The target was a DUF1579 domain-containing protein: MGDFDFYVGTWNVVNRRLRERLTGSDEWEEFPGVSVAHGFFGGGGNFDEITFPTKGFSGATLRIFDPSTEQWSIYWMNSGRGELEQPPMVGRFVDGVGRFYADDKHEGRPVRCRFIWSEITATTARWEQAFSVDGERTWETNWIMTSTRAAD

The starting nanobody, numbered sequentially like the target: EVQLVESGGRLVRTGGSLRLSCAASGFTKRIYQMGWFRQAPGKEREVVAAIVIYNGITWHADSVKGRFTISRDNAKNTVYLQMNSLKPEDTAVYYCAAYTRGGEDDDAPNYWGQGTQVTVSS

The two are predicted to dock like this:
Amino acid sequence: MGDFDFYVGTWNVVNRRLRERLTGSDEWEEFPGVSVAHGFFGGGGNFDEITFPTKGFSGATLRIFDPSTEQWSIYWMNSGRGELEQPPMVGRFVDGVGRFYADDKHEGRPVRCRFIWSEITATTARWEQAFSVDGERTWETNWIMTSTRAAD
Amino acid sequence: EVQLVESGGRLVRTGGSLRLSCAASGFTKRIYQMGWFRQAPGKEREVVAAIVIYNGITWHADSVKGRFTISRDNAKNTVYLQMNSLKPEDTAVYYCAAYTRGGEDDDAPNYWGQGTQVTVSS
């Protein structure tokens, strides 16, 4: 489908992440990231590695399009855990905004997880993660990535 | 145990240059990332530059971008900080640091060197 083709290349990322999730806290941390993304399957696949230099770890994301459902599956991997996180986030882009969902857990507590990709241009992109514990009635955003394409 | 030994700190004049070195030893743990931090008198320790060992990606804080460059010697477990166009505000103890776990459990490096003093005179 090609919906993630915009992300191919190298990106400087400003991360804002909530220090405590689902506690009512509004304490955020900010840290840099560098993402390098590649396309494959002619736009049906996308992979990136993001490195967080001040945190000492990297993550990787695999994104695969299913033509039969016209949806993407998004899988996360952490450099320190040696596992592919399950289940994937599943969703699609509508009018330039990507929304993706999965059931997950946070410290043993069931949560609904949401990714939003938005504000996409040739040189910028925004991603956010949010949790809901009330059937998607309310959402707590807990991680925001503001990305700018790196100069060559 | 990973051990980090810094060298190269000294007194230099404003506008001068200096190269810091950090040698890492200890084969029992893989080093994922190394960095340079600094602590000026009365201030908190802050990250200045970092390098991811396995892929060579570097990062520099805005306050030093264009003036400082982190690099490594692939033949040795050594990282460098090339410091150009030095300013009095760069006066600090500079620390080498290493991350060995590769996970998101800790906001701080696992290992630190003892530090090397850099003083930039007016």

All structures and binding effects here were computed rather than measured.

The first design was Y32N+R101V. Y32 in CDR1 grazed target G56 and S79, while R101 in CDR3 had no steady partner. Under these mutations, predicted affinity went up, and this became the working design. N32 only brushed target G56, V101 made no lasting contact, and binder Q33 lost its hydrogen bond to the target P53 backbone, so the contacts did not explain the gain.

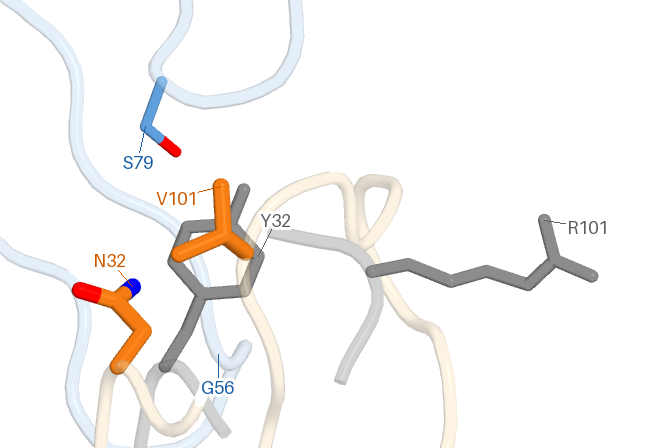
Y32N+R101V with target G56 and S79, showing old side chains in gray, new ones in orange and target residues in blue. Each close-up shows one of several predicted models, with close polar atoms joined by dashes; the description keeps to bonds found in a majority of the models.

T100L+D107S changed CDR3, where T100 had no stable contact and D107 lightly touched target K55. The modelled effect on binding was neutral, and neither mutation was kept. L100 found no partner and S107 still skimmed target K55, suggesting that neither position contributed much in this background.

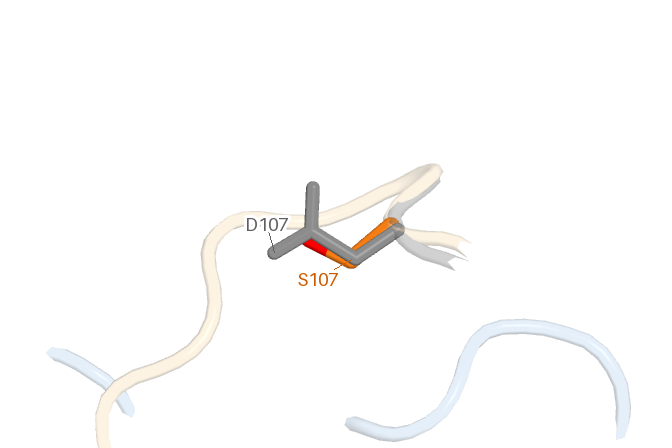
D107S, with no target residue close enough to draw.

In A50Y+G102Y+D105I, the old residues lay against target P53 (A50 in CDR2), faintly against G80 (G102) and against F57 (D105). The computed verdict was severe impairment. The nanobody could not be placed reliably. A bulky tyrosine replacing glycine may have disturbed CDR3, but no single mutation could be blamed.

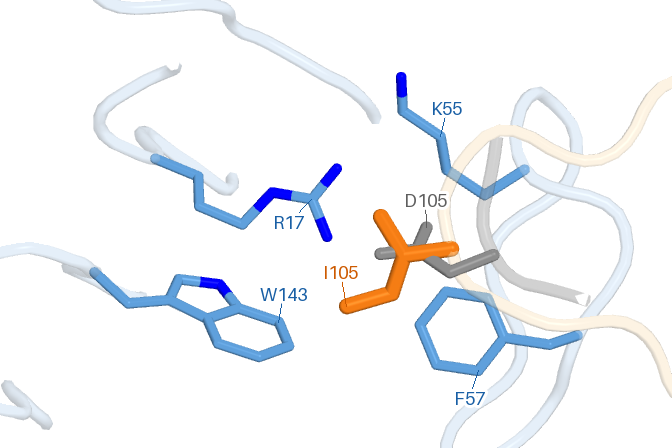
D105I with target R17, K55, F57 and W143.

Next came Y99F+D105R+D106S. Y99 rested on target K55 and G56, D105 met target F57, and D106 formed salt bridges with target R17 and K55. Predicted affinity went down. F99 kept its packing and added target T54, but S106 lost the salt bridges, R105 sat near target R17, and binder W59 came off target T54. Making the loop more positive beside a basic patch was the likely cost.

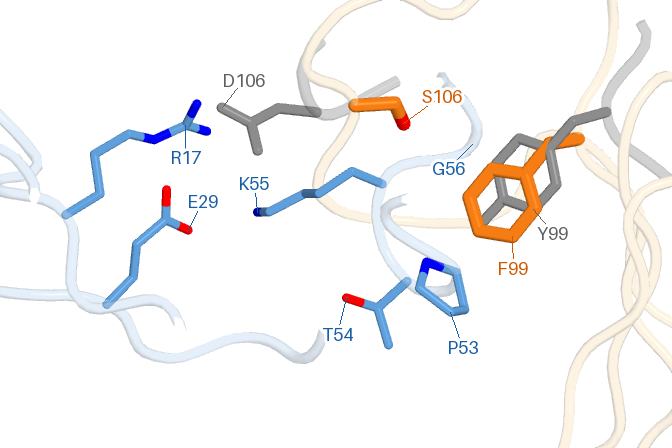
Y99F+D106S with target R17, T54, K55 and G56.

A50V+Y54W altered CDR2, where A50 touched target P53 and Y54 hydrogen-bonded to target E49 and S58 while leaning on E49. The expected effect on binding was negative. V50 retained its contact, and both W54 and binder N55 bonded to target E49. However, the bond to target S58 and the packing against E49 disappeared, so tyrosine probably fitted this polar site better.

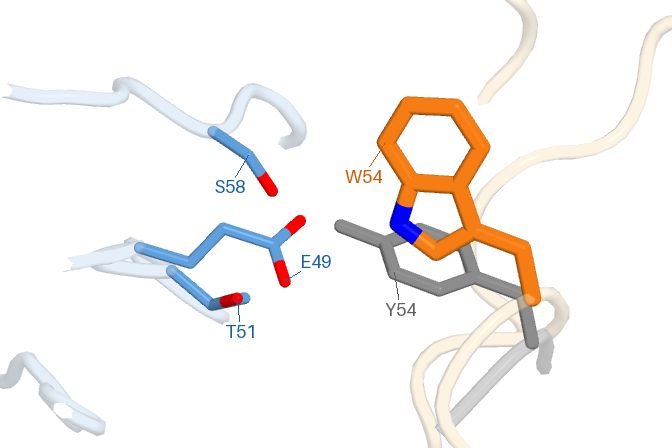
Y54W with target E49, T51 and S58.

V52H+G102N+G103H replaced a valine lying against target T51 and glycines that grazed target G80 and, for G103, also F57. The prediction was impaired binding. H52 added a hydrogen bond to target S58, but binder Y54 lost its hold on target E49, and N102 and H103 made only glancing contacts. The larger histidine may have displaced its neighbor, although the CDR3 mutations could also have hurt.

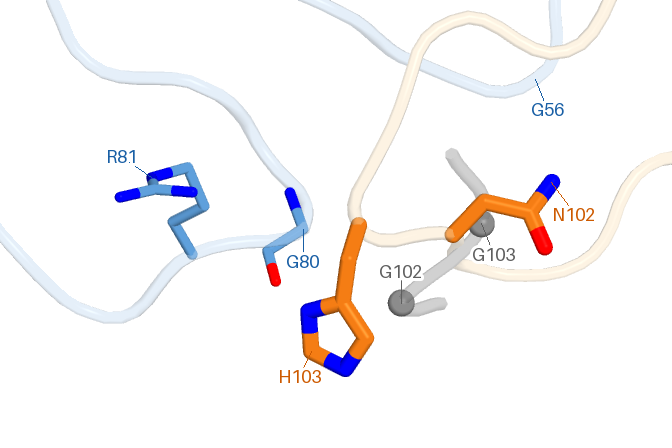
G102N+G103H with target G56, G80 and R81.

Before G103Y+E104V, G103 brushed target F57 and G80, and E104 had no consistent partner. With the pair in place, computed affinity fell. V104 settled against target G80, while Y103 only skirted target K55, G56 and F57. That modest packing may not have repaid the loss of flexibility and negative charge.

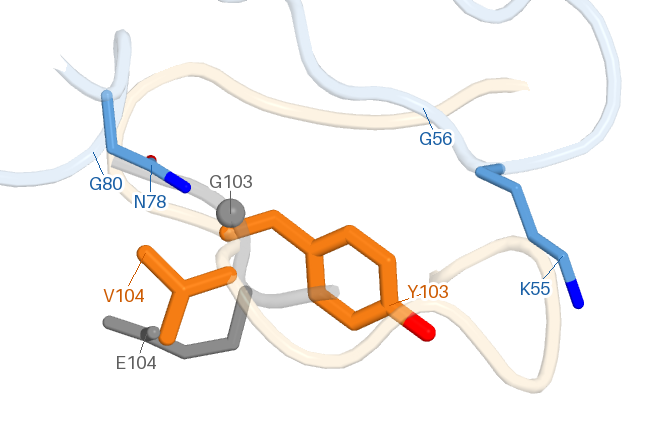
G103Y+E104V with target K55, G56, N78 and G80.

Y54I+N55M+D106K involved Y54's hydrogen bonds to target E49 and S58, N55's light contact with target T51, and D106's salt bridges to target R17 and K55. The predicted effect on binding was strongly negative. No trustworthy complex emerged. Removing the tyrosine hydroxyl and reversing a charge beside basic residues were both plausible causes.

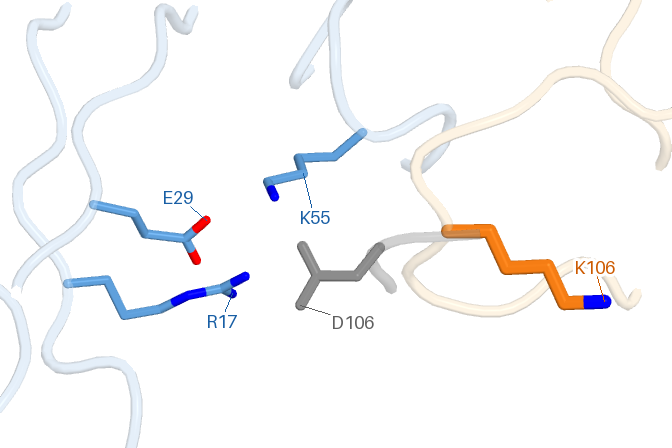
D106K with target R17, E29 and K55.

A50F+G103T changed the alanine against target P53 and the glycine loosely touching target F57 and G80. The modelled verdict was essentially no change, so the working design stayed. F50 still met target P53 and T103 reached target G56. Binder Y99 gained packing with target T54 as binder W59 lost it, and binder Q33 left target G56. Position 50 apparently had room for a ring, with gains and losses roughly cancelling.

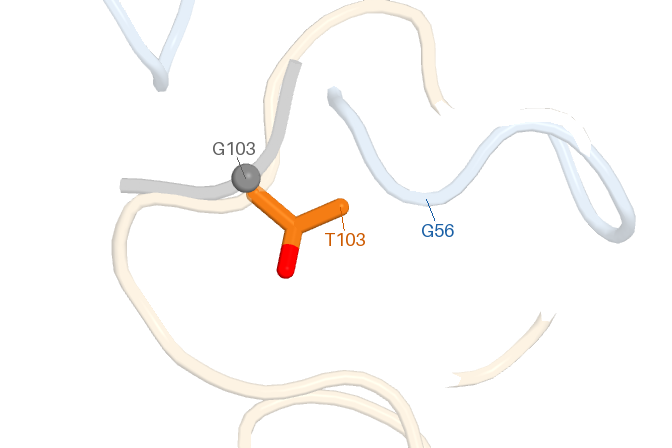
G103T with target G56.

In A50L+Y54G+D105S, A50 had contacted target P53, Y54 had bonded to target E49 and S58, and D105 had rested on target F57. Predicted affinity dropped sharply. The binding mode was uncertain, but losing the entire Y54 side chain was a reasonable suspect among the mutations.

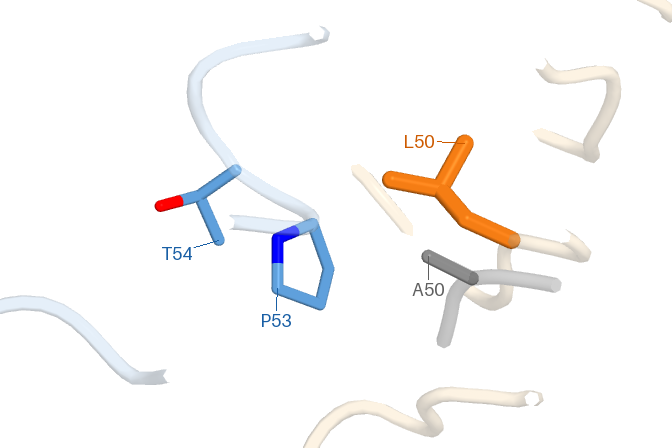
A50L with target P53 and T54.

Q33S+T100L+D105Y started from Q33 against target G56, T100 without a steady contact, and D105 against target F57. The computed effect on binding was strongly positive, and this became the working design. S33 nestled against target P53 and hydrogen-bonded to the backbone of P53 and K55. Binder N32 also gained a bond to the target K55 backbone and packing with G56. Y105 lay along target R17 and hydrogen-bonded to R21, while L100 only grazed target G56. The short serine probably let CDR1 approach the target loop, and tyrosine offered the arginines both a flat surface and a hydroxyl, though their shares were not separated.

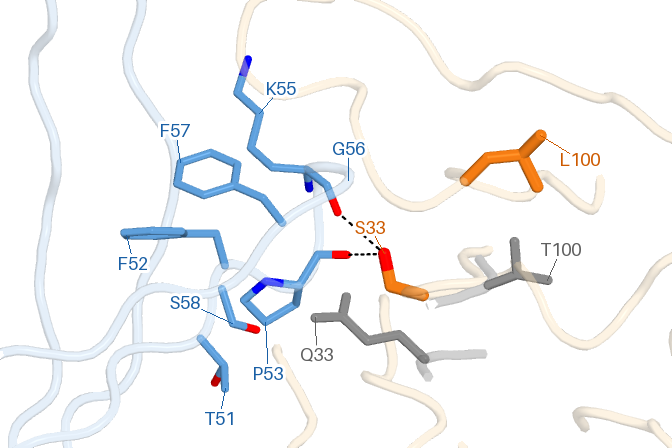
Q33S+T100L with target P53, K55 and G56.

D107S was then tried alone, with D107 now forming a salt bridge to target R19 while sitting near target E29. The prediction was no real change in binding, and D107 stayed. S107 made only faint contacts with target R19, E29 and K55. Losing an attraction and a repulsion together may have balanced out.

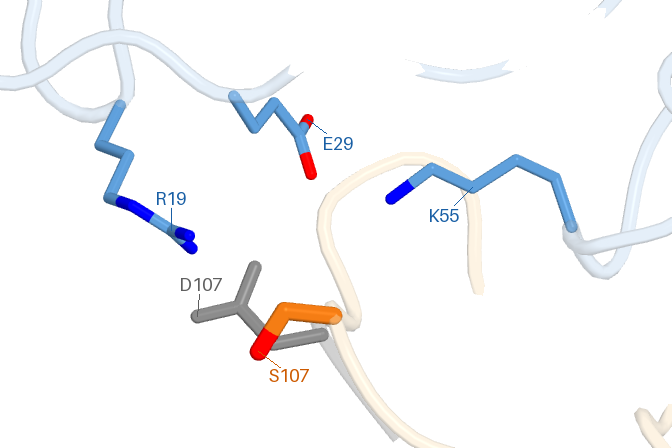
D107S with target R19, E29 and K55.

V52T replaced a valine that now touched both target T51 and P53. Under this mutation, predicted affinity rose, and it joined the working design. T52 kept only the contact with target T51. Threonine has valine's branched shape with a hydroxyl, which may have suited these polar surroundings, but no new bond accounted for the gain.

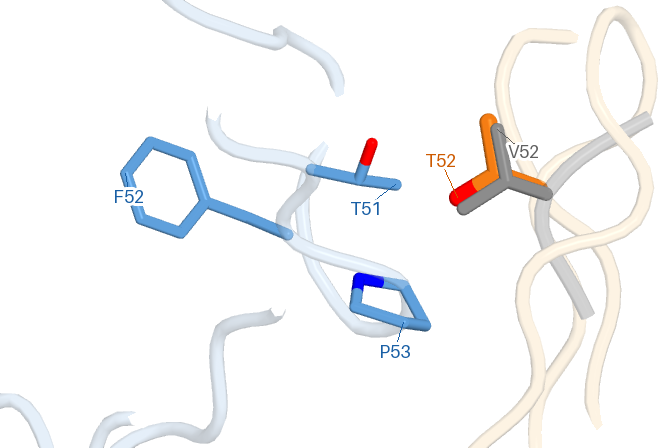
V52T with target T51, F52 and P53.

For N32W+Y54F+G102S, N32 had engaged target K55 and G56, Y54 had bonded to target E49 and S58, and G102 had shared a backbone hydrogen bond with target G56. The modelled effect on binding was negative. W32 spread over target G56, F57, S58 and S79 but lost the K55 bond, and F54 lost its hydrogen bonds. S102 kept its own bond, and CDR3 gained backbone bonds elsewhere, while binder E104 let go of target R17 and F57. The new contacts apparently could not replace the polar ones lost.

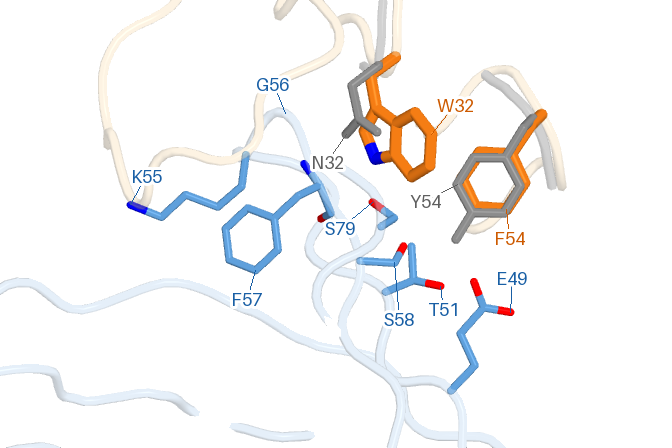
N32W+Y54F with target E49, K55, G56, S58 and S79.

S33Q+Y105D restored the starting residues where S33 bonded to the backbone of target P53 and K55, and Y105 engaged target R17 and R21. The computed verdict was a large impairment. Q33 bonded to the target F52 backbone instead, D105 had no stable partner, and binder N32 lost target K55 and G56. Since L100 remained, this suggested that S33, Y105 or both had supplied most of the earlier gain.

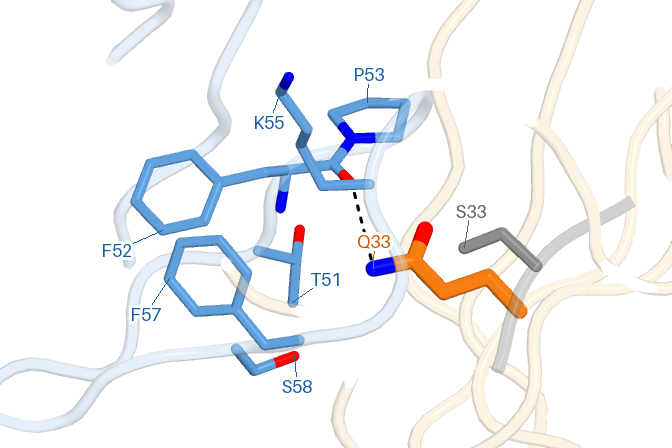
S33Q with target F52, P53 and K55.

T52Y+I57R+W59Q changed the CDR2 surface, where T52 met target T51, I57 covered target V34 and T51, and W59 lay across target P32, P53 and T54. Expected affinity fell steeply. No dependable arrangement of the complex was found. Crowding at position 52 and replacing hydrophobic packing with polar side chains could each have contributed.

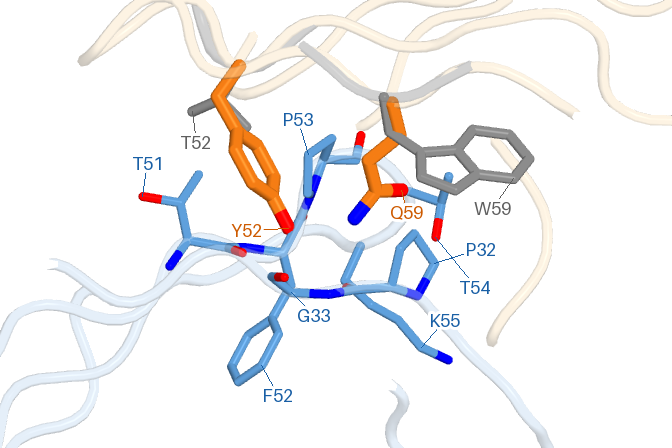
T52Y+W59Q laid onto the working design's pose, with target P32, T51, P53 and T54.

N32F+S33K+T52F replaced N32 and S33, both bonded to the target backbone around K55, and T52 beside target T51. The predicted effect on binding was strongly negative. The placement was too uncertain to assign contacts, but these larger side chains probably obstructed the close approach to the target loop.

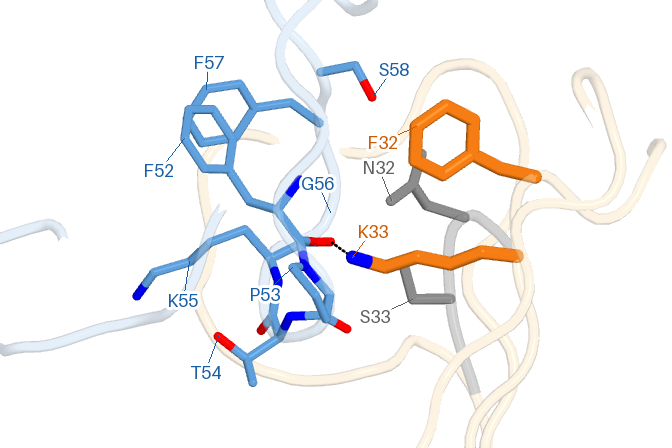
N32F+S33K with target P53, K55 and G56.

The best design overall carried Y32N+Q33S+V52T+T100L+R101V+D105Y and was predicted to bind far better than the start, with a confidently modelled interface: EVQLVESGGRLVRTGGSLRLSCAASGFTKRINSMGWFRQAPGKEREVVAAITIYNGITWHADSVKGRFTISRDNAKNTVYLQMNSLKPEDTAVYYCAAYLVGGEYDDAPNYWGQGTQVTVSS

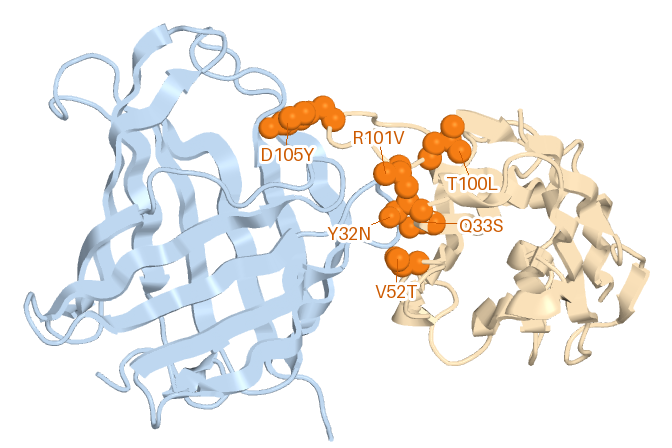
The final complex, with the target in pale blue, the binder in pale orange and mutated side chains as orange spheres.

The predictions favored a binder that held the backbone of the target's P53 to G56 loop through small polar side chains at binder positions 32 and 33, supported by binder Y99 and the G102 backbone. In CDR2 they favored a compact threonine at 52, a tyrosine at 54 for target E49 and S58, and hydrophobic I57 and W59 over target V34, P32 and P53. In CDR3 they favored tyrosine at 105 against target R17 and R21, amid acidic residues facing the basic patch, although D107 was replaceable. The things to avoid, all inferred from combined mutations, were bulk at binder positions 32, 33 and 52, replacing Y54 or G102, making 57 and 59 polar, and placing positive charge at 105 or 106.